# Substitutions in a nanobody designed against NusB

Target, transcription antitermination protein NusB from Gammaproteobacteria: MVVARRQARRCAVQAIYQWQLTGDEPRIIQEQFKTRDGYRGCDETYFRRLLDGVAEHAEALDTALAPHLDRPPAELDQVERAILRLTGFELLHCVDVPWRAAVNEAVELAKMFGASESHRYINTVLDALARLARPDELGPRRTPPARAAGPALDDAAPVATDTPDEDD

Starting nanobody, numbered sequentially along the chain: QVQLVESGGGLVQAGGSLRLSCAASGFTFAIYIMAWYRQAPGKQRELVAAISPSDPPKYADFVKGRFTISRGNAKNTVYLQMNSLSVEDTAVYYCATRLMTSNLGIYLWWGQGTQVTVSS

Backbone model:
């Protein structure tokens, strides 16, 4: 279990939320967050990786998420959008992060910051995305019935690579 | 650098009024939730009032009706108007800010505090 990365995700969802509302440069947001309560002890490299990655890939992340959403990405609640973009980036670009850890951490962020029941919606969307982004990682477990029966998302799915150090 | 600077504290007689200000800098004030907390000697820090960019202000039960939180986005400042003060309101008052609601009470930045002392 990597507590420092969990703290980095908590910082990152807030920083992504700020970025979504303001358009501030990620570097400026990162400098602001260095002085926040609770920043000490987070994985700072991972925090920057998440914010920079989401800011760079936001349009592609929204495209990858869209088939699994019940509304257009632009109509999402901004906290939900930030969580989905964060974890979408992890699933598509952070092959060192196991998919189940990424989805579980997203559910926890939704419980912490989101509205009632947001965690269920978040889980359904990200479980569907993980099946497309991480087919080799899902293994032999029987797949539960899809909670959001969207079309297959095939144009933004990375070719997963699989053996980075696992910090989770 | 993010800064929150409180002012307006001091000594006041019971029944009196004070207006606290918190000047904010180093971040995009208009999108943040601003709050006042207080801490009396030997007690835990407790929420007094919070104000979001779009939702109505929220108040702790013990201050309902006596205090009013407001924000001036053009001046990057949050205010706490405190009326009908009593000795129980004696505390250090802290400005704090966060972006999102949290069940854990997580605030990103805190001010240094301003002392309010209510004499009987």
């Amino acid at each position: 279990m990597v507590v420092a990365r969990r703290q980095a995700r908590r910082c990152a969802v807030q920083a992504i939320y700020q970025w979504q509302l303001t358009g501030d440069e990620p570097r400026i947001i990162q400098e602001q967050f260095k002085t926040r309560d609770g920043y000490r002890g987070c994985d700072e490299t991972y925090f920057r990786r998440l914010l920079d990655g989401v800011a760079e890939h936001a349009e592609a992340l929204d495209t990858a998420l869209a088939p699994h959403l019940d509304r257009p990405p632009a109509e999402l609640d901004q906290v939900e959008r930030a969580i989905l973009r964060l974890t979408g980036f992890e699933l598509l670009h952070c092959v060192d992060v196991p998919w189940r850890a990424a989805v579980n951490e997203a559910v926890e962020l939704a419980k912490m910051f989101g509205a009632s029941e947001s965690h269920r919606y978040i889980n359904t969307v990200l479980d569907a995305l993980a099946r497309l982004a991480r087919p080799d990682e899902l293994g032999p477990r029987r797949t539960p019935p899809a909670r959001a029966a969207g079309p297959a998302l095939d144009d933004a799915a990375p070719v997963a690579t699989d053996t980075p150090d696992e910090d989770d | 650098q993010v800064q929150l600077v409180e002012s307006g504290g001091g000594l006041v007689q019971a029944g009196g009024s004070l207006r606290l200000s918190c000047a904010a800098s180093g971040f995009t004030f208009a999108i943040y939730i601003m709050a006042w907390y207080r801490q009396a000697p030997g007690k835990q820090r407790e929420l007094v009032a919070a104000i979001s960019p779009s939702d109505p202000p929220k108040y702790a039960d013990f201050v309902k009706g006596r205090f009013t939180i407001s924000r001036g986005n053009a001046k990057n400042t949050v205010y706490l108007q405190m009326n009908s003060l009593s000795v129980e309101d004696t505390a250090v008052y802290y400005c704090a800010t966060r972006l999102m609601t949290s069940n854990l009470g997580i605030y990103l930045w805190w001010g240094q505090g301003t002392q309010v002392t209510v004499s009987s």

All structures and binding effects were computed rather than measured, and may be mistaken.

## CDR3 contacts

Trial 1 combined L99T/W109Y. The binder's Leu99 had packed against target Gln14, Tyr17 and Gln18, while its Trp109 lay against target Gln32, Phe33 and Arg36 and hydrogen-bonded to Thr35. The predicted outcome was a large decline in binding, and the starting design remained the template. No reliable pose emerged. Both side chains became smaller, so lost packing at either site may have been responsible.

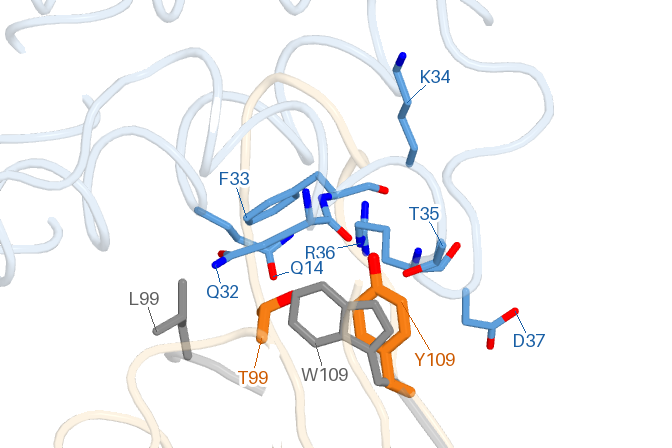
L99T/W109Y overlaid on the template's pose near target Gln14, Gln32, Phe33, Thr35 and Arg36, with old side chains gray, new ones orange and target residues blue. Throughout, dashed lines are the polar contacts of just the one model drawn; the description keeps to bonds found in a majority of the models.

Trial 2 introduced T101V where the binder's threonine only grazed target Met112 and Phe113. According to the model, this likely enhanced binding, and the variant became the template. Valine, with a methyl in place of the hydroxyl, stayed equally peripheral. Binder Asn103 gained packing against target Met112 and binder Ile31 lost contact with target Gln18, but these changes did not clearly explain the gain.

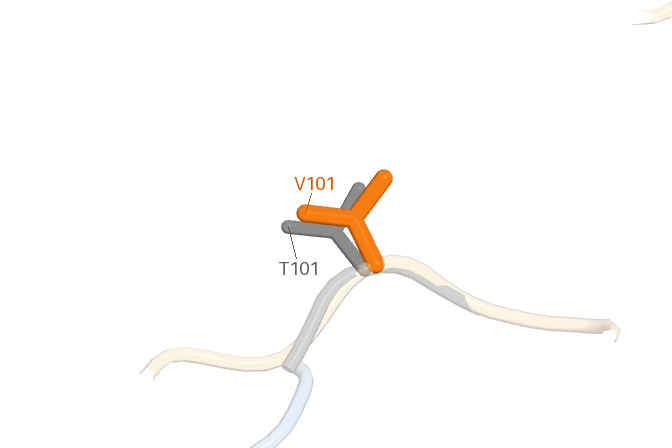
T101V, with no target residue close enough to be drawn.

In trial 3, L108H replaced a leucine whose backbone hydrogen-bonded to that of target Asp37. The change greatly increased predicted affinity and was carried forward. The pose shifted, and histidine kept the backbone bond, packed against target Arg36 and hydrogen-bonded to Gln14 and Arg36. Binder Tyr32 and Trp109 each gained a hydrogen bond while losing some packing. A polar side chain probably suited these polar target residues better than leucine.

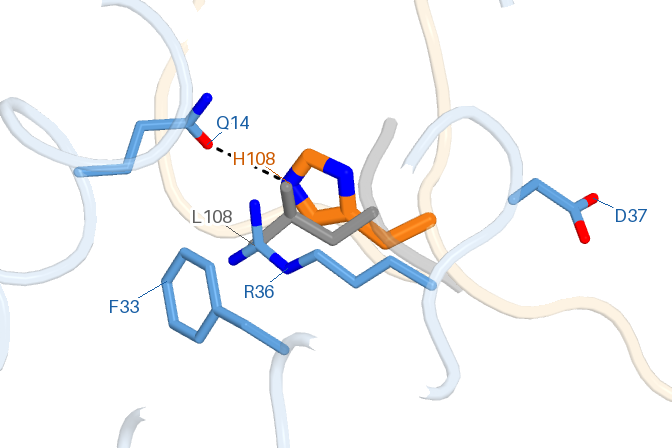
L108H beside target Gln14, Phe33, Arg36 and Asp37.

Trial 4 examined N103D/W109Y. Binder Asn103 had contacted target Met112 through packing and a backbone hydrogen bond; binder Trp109 had hydrogen-bonded to target Thr35 and rested against Thr35 and Arg36. The pair severely impaired modelled binding and was set aside. The variant could not be placed with confidence. As in trial 1, loss of the broad indole ring was a plausible cause, but it was not isolated.

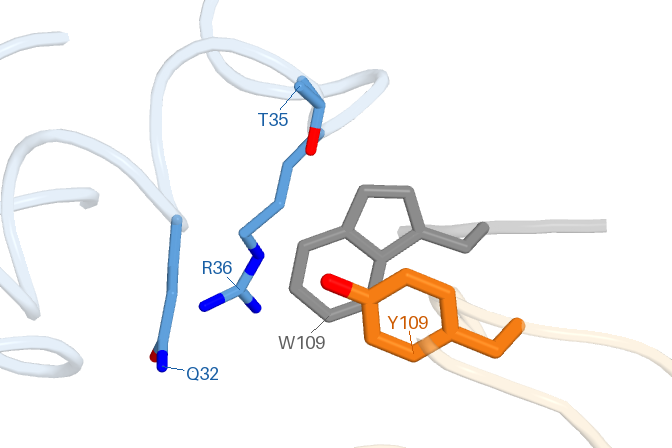
W109Y near target Gln32, Thr35 and Arg36.

Trial 5 made the single substitution N103R at the asparagine adjoining target Met112. It left the binder, by prediction, neither tighter nor looser, and the template was retained. Arginine preserved the backbone hydrogen bond, although it and binder Ser102 no longer packed against Met112. A contact made through the main chain may have depended little on the side chain.

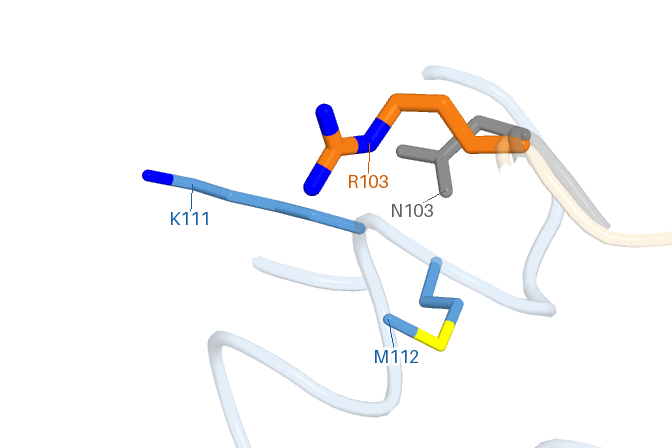
N103R beside target Lys111 and Met112.

## CDR1 and CDR3 along the target helices

In trial 6, T28I replaced a CDR1 threonine hydrogen-bonded to target Asp24. Taken alone, the variant was expected to bind far less tightly than the template and was not kept. Isoleucine packed against target Thr22, but binder Ile31 lost its contacts with target Gln18 and Thr22, and binder Tyr32 lost its bond to target Arg36. The substitution probably both deprived Asp24 of a hydroxyl partner and disturbed the neighbouring loop residues.

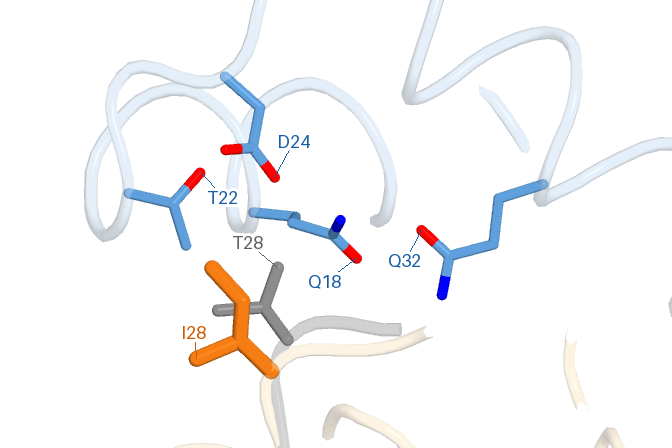
T28I among target Gln18, Thr22, Asp24 and Gln32.

Trial 7 paired M100A/N103Y. Binder Met100 had nestled among target Gln14, Tyr17, Val79 and Phe113, with binder Asn103 against target Met112. The computed outcome was a steep decline in binding, leaving the template unchanged. Alanine scarcely reached Tyr17, while tyrosine packed against Met112 and Phe113 without the backbone bond. Binder Val101 took over part of the methionine's site, and binder Ser102 and Leu104 lost their packing. This suggested an unfavorable loop rearrangement, to which either substitution could have contributed.

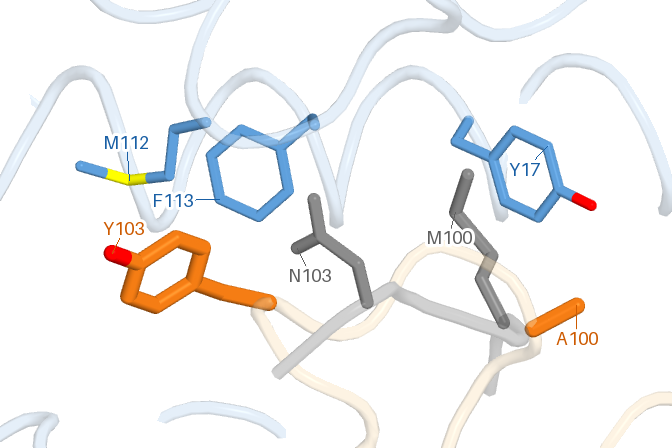
M100A/N103Y near target Tyr17, Met112 and Phe113, with the template overlaid on the new pose.

Trial 8 tested Y32W at a CDR1 tyrosine that hydrogen-bonded to target Gln18 and Arg36. The model indicated that binding was likely much diminished, and the variant was dropped. No dependable pose was obtained. Tryptophan is bulkier and lacks the phenolic hydroxyl, so it may have been unable to reproduce the tyrosine's bonding geometry.

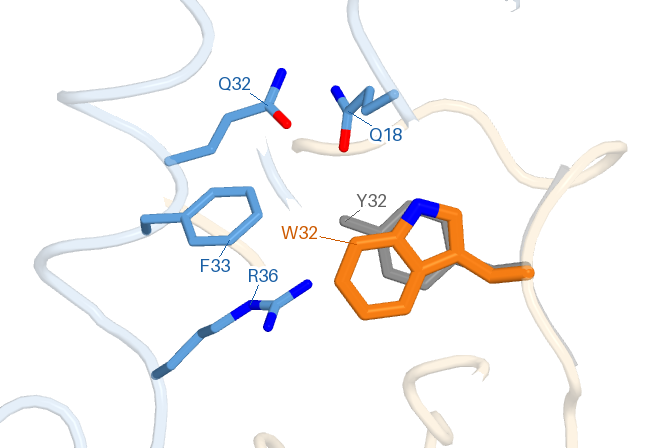
Y32W overlaid on the template's pose near target Gln18, Gln32, Phe33 and Arg36.

Trial 9 combined S102M/W109D. Binder Ser102 had touched target Met112 and Phe113, and binder Trp109 had engaged target Thr35 and Arg36. Together the changes sharply decreased predicted affinity and were not adopted. The binding arrangement was uncertain. Methionine could have crowded the serine's site, or aspartate could have forfeited the tryptophan's packing; the effects could not be separated.

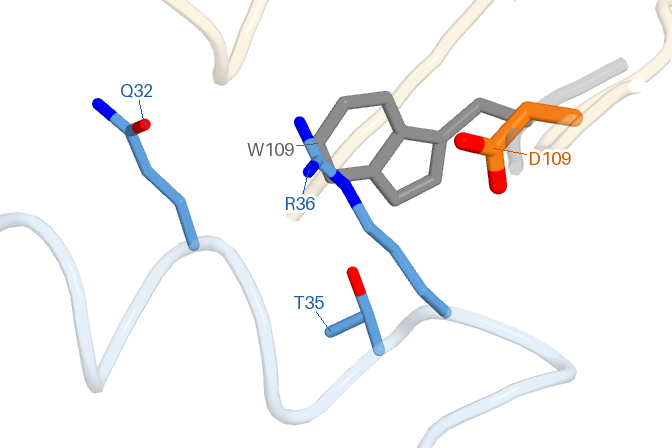
W109D near target Gln32, Thr35 and Arg36.

Trial 10 examined T28K/M100L, altering the binder threonine bonded to target Asp24 and the methionine seated against target Gln14, Tyr17, Val79 and Phe113. The pair strongly impaired computed binding, and the template stood. Without a trustworthy pose, the cause remained open. Lysine may have been too long to pair with Asp24 despite its complementary charge, or branched leucine may have fitted less well than flexible methionine.

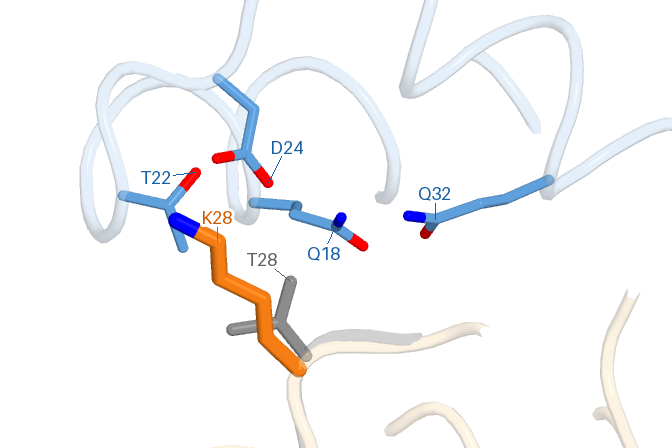
T28K overlaid on the template's pose near target Gln18, Thr22, Asp24 and Gln32.

## Contacts around target Arg36, Gln18 and Phe113

Trial 11 introduced I106S/H108D in CDR3. Ile106 had no persistent target contact, whereas His108 engaged target Gln14, Arg36 and Asp37. The pair was predicted to make a tighter binder, which became the template. Ser106 also made no lasting contact. Asp108 gave up the hydrogen bond to Gln14 but formed a salt bridge with Arg36, retaining the packing there and the backbone bond to Asp37. Charge pairing was a plausible explanation, although neither substitution was tested alone.

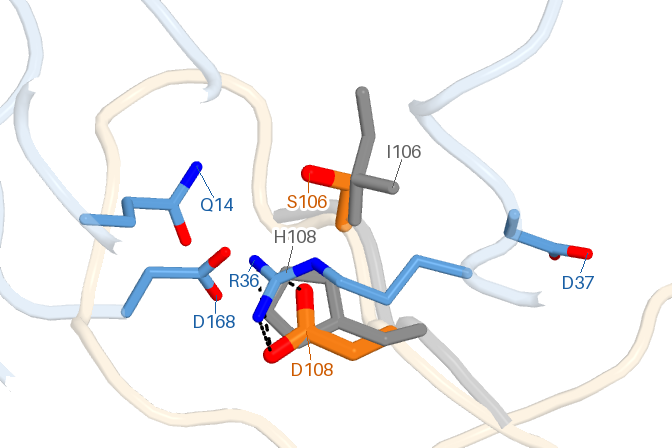
I106S/H108D with target Gln14, Arg36, Asp37 and Asp168.

In trial 12, I31T replaced a CDR1 isoleucine lying against target Gln18, Leu21 and Thr22. This variant was expected to bind much less tightly than the template and was discarded. Threonine only brushed Leu21 and Thr22. New contacts from binder Gly26 and Thr28 apparently did not compensate for the reduced hydrophobic packing on this helix.

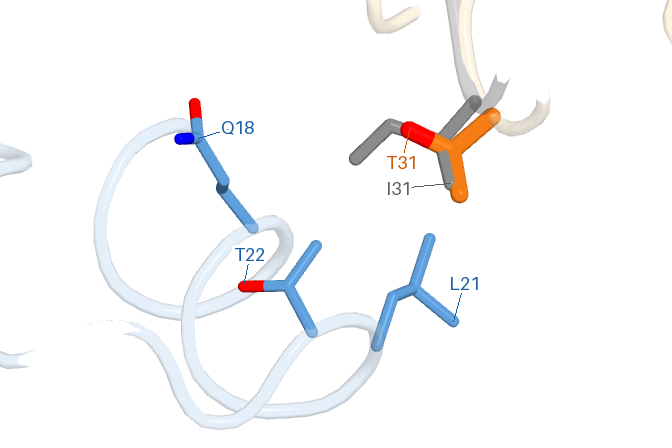
I31T beside target Gln18, Leu21 and Thr22.

Trial 13 made the substitution S102F at a CDR3 serine resting on target Phe113. The predicted result was a large loss of binding, so serine was retained. Phenylalanine reached target Val13, Gln14, Tyr17, Val79 and Phe113, and CDR1 gained contacts, while binder Asn103 lost its packing against target Met112. These contacts did not readily explain the decline, though the ring may have competed for the surface used by binder Met100.

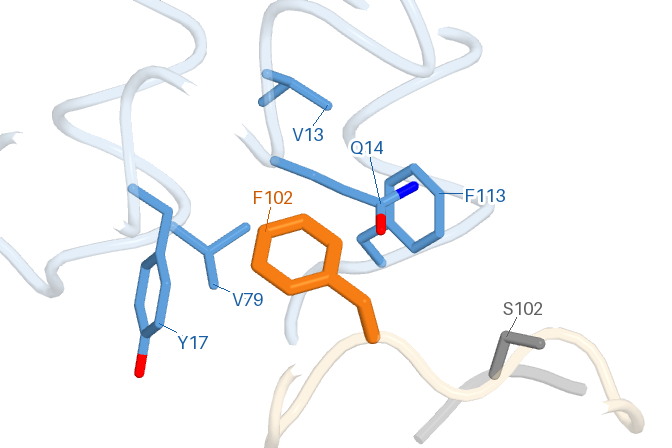
S102F among target Val13, Gln14, Tyr17, Val79 and Phe113, with the template overlaid on the new pose.

Trial 14 tested Y32E at the binder tyrosine, which in this template hydrogen-bonded to target Gln18. By the model's account, it likely weakened binding greatly, and it was not kept. No pose could be assigned confidently. Together with Y32W, this suggested that the site favored a hydroxyl held on a ring over either aromatic bulk or negative charge.

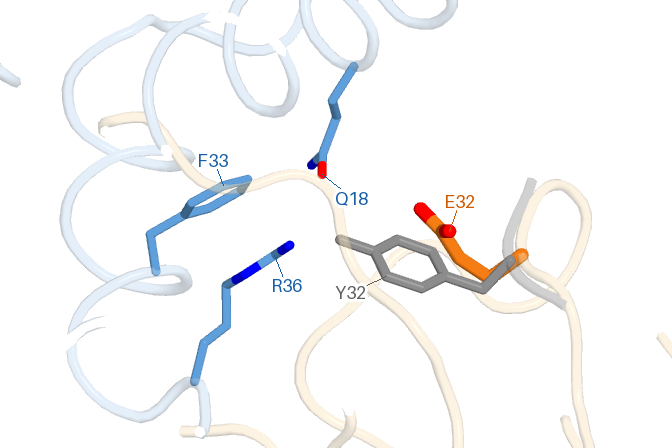
Y32E overlaid on the template's pose near target Gln18, Phe33 and Arg36.

## The rim and centre of the interface

In trial 15, F27Y added a hydroxyl to a CDR1 phenylalanine that made only glancing contact with target Gln32. The change did not appreciably alter predicted affinity, and the template stayed as it was. Tyrosine made the same marginal contact, and its hydroxyl presumably found no partner on the target.

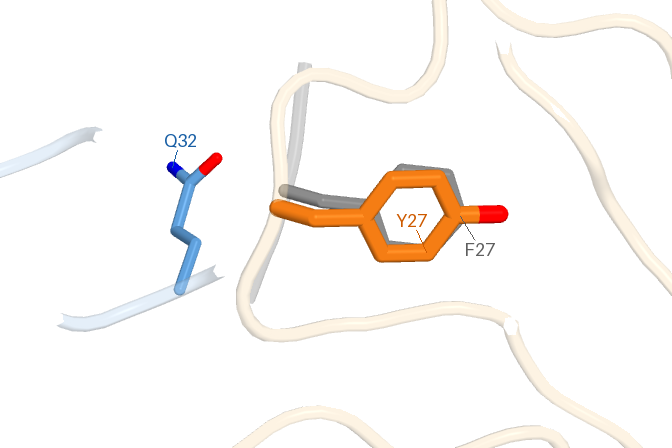
F27Y beside target Gln32.

Trial 16 examined L99D at the CDR3 leucine packed against target Gln14, Tyr17 and Gln18. It severely impaired modelled binding and was rejected. No reliable complex was obtained. Aspartate probably sacrificed nonpolar packing while placing a charge where shedding water would be costly.

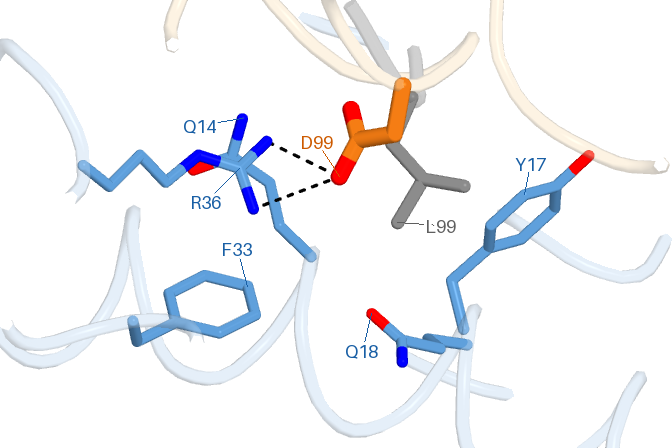
L99D among target Gln14, Tyr17, Gln18, Phe33 and Arg36.

Trial 17 introduced L99W at the same contact with target Gln14, Tyr17 and Gln18. It was predicted to give a far looser binder, and leucine was again retained. The pose was uncertain, but tryptophan may have been too large. With the aspartate and threonine variants, this suggested a preference for a medium-sized hydrophobic side chain.

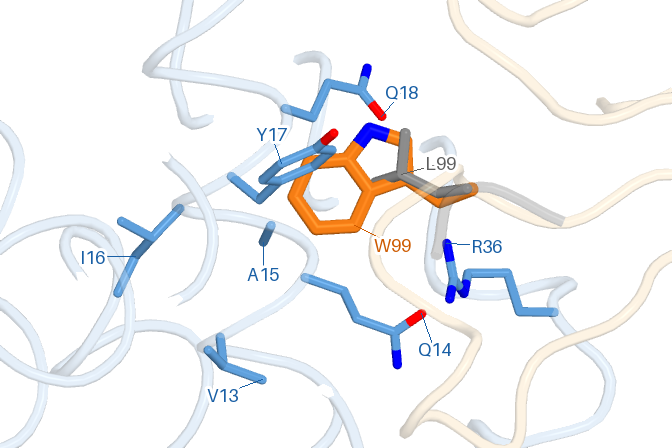
L99W overlaid on the template's pose near target Gln14, Tyr17, Gln18 and Arg36.

In trial 18, R98H replaced a CDR3 arginine that lightly touched target Asp168. On its own, the substitution was expected to leave binding much weaker than the template's, and it was not adopted. Histidine made no consistent target contact. So small a contact change did not explain the decline; arginine may have supported the loop's shape or supplied longer-range electrostatic attraction.

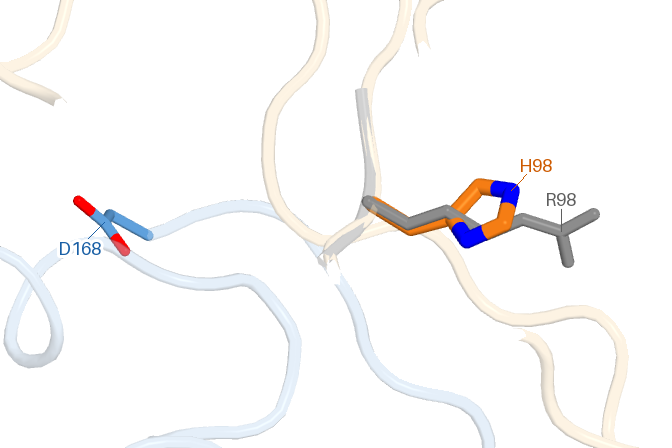
R98H with target Asp168.

## The resulting interface

The best design overall came from trial 11 and carried T101V/I106S/L108D relative to the start. It was predicted to bind far better than the starting nanobody, with a confidently modelled interface.

Final sequence: QVQLVESGGGLVQAGGSLRLSCAASGFTFAIYIMAWYRQAPGKQRELVAAISPSDPPKYADFVKGRFTISRGNAKNTVYLQMNSLSVEDTAVYYCATRLMVSNLGSYDWWGQGTQVTVSS

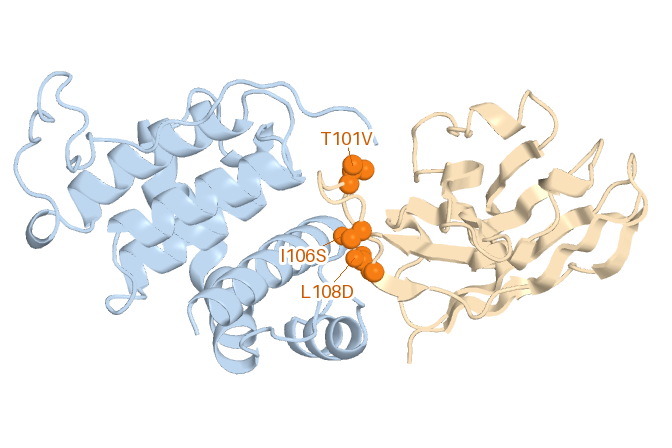
The whole final complex, with the target pale blue, the binder pale orange and side chains differing from the start as orange spheres.

The predictions favored medium-sized hydrophobic side chains against the NusB helices: binder Ile31 on target Gln18, Leu21 and Thr22, and binder Leu99 and Met100 around target Gln14 and Tyr17. Alongside these, they favored hydroxyl groups at binder Thr28 and Tyr32, facing target Asp24 and Gln18. Target Thr35 to Asp37 was best served by tryptophan at binder position 109, though this was varied only in pairs, and by a polar partner for Arg36 at position 108, with aspartate in the best design.

Near target Met112 and Phe113, the predictions favored valine at binder position 101, a small residue at 102 and an intact backbone hydrogen bond at 103. They also favored keeping binder Arg98 despite its slight contact. They argued against charge or excess bulk at position 99, large side chains at 102, smaller ones at the hydrophobic contacts, and replacement of the hydrogen-bonding CDR1 residues.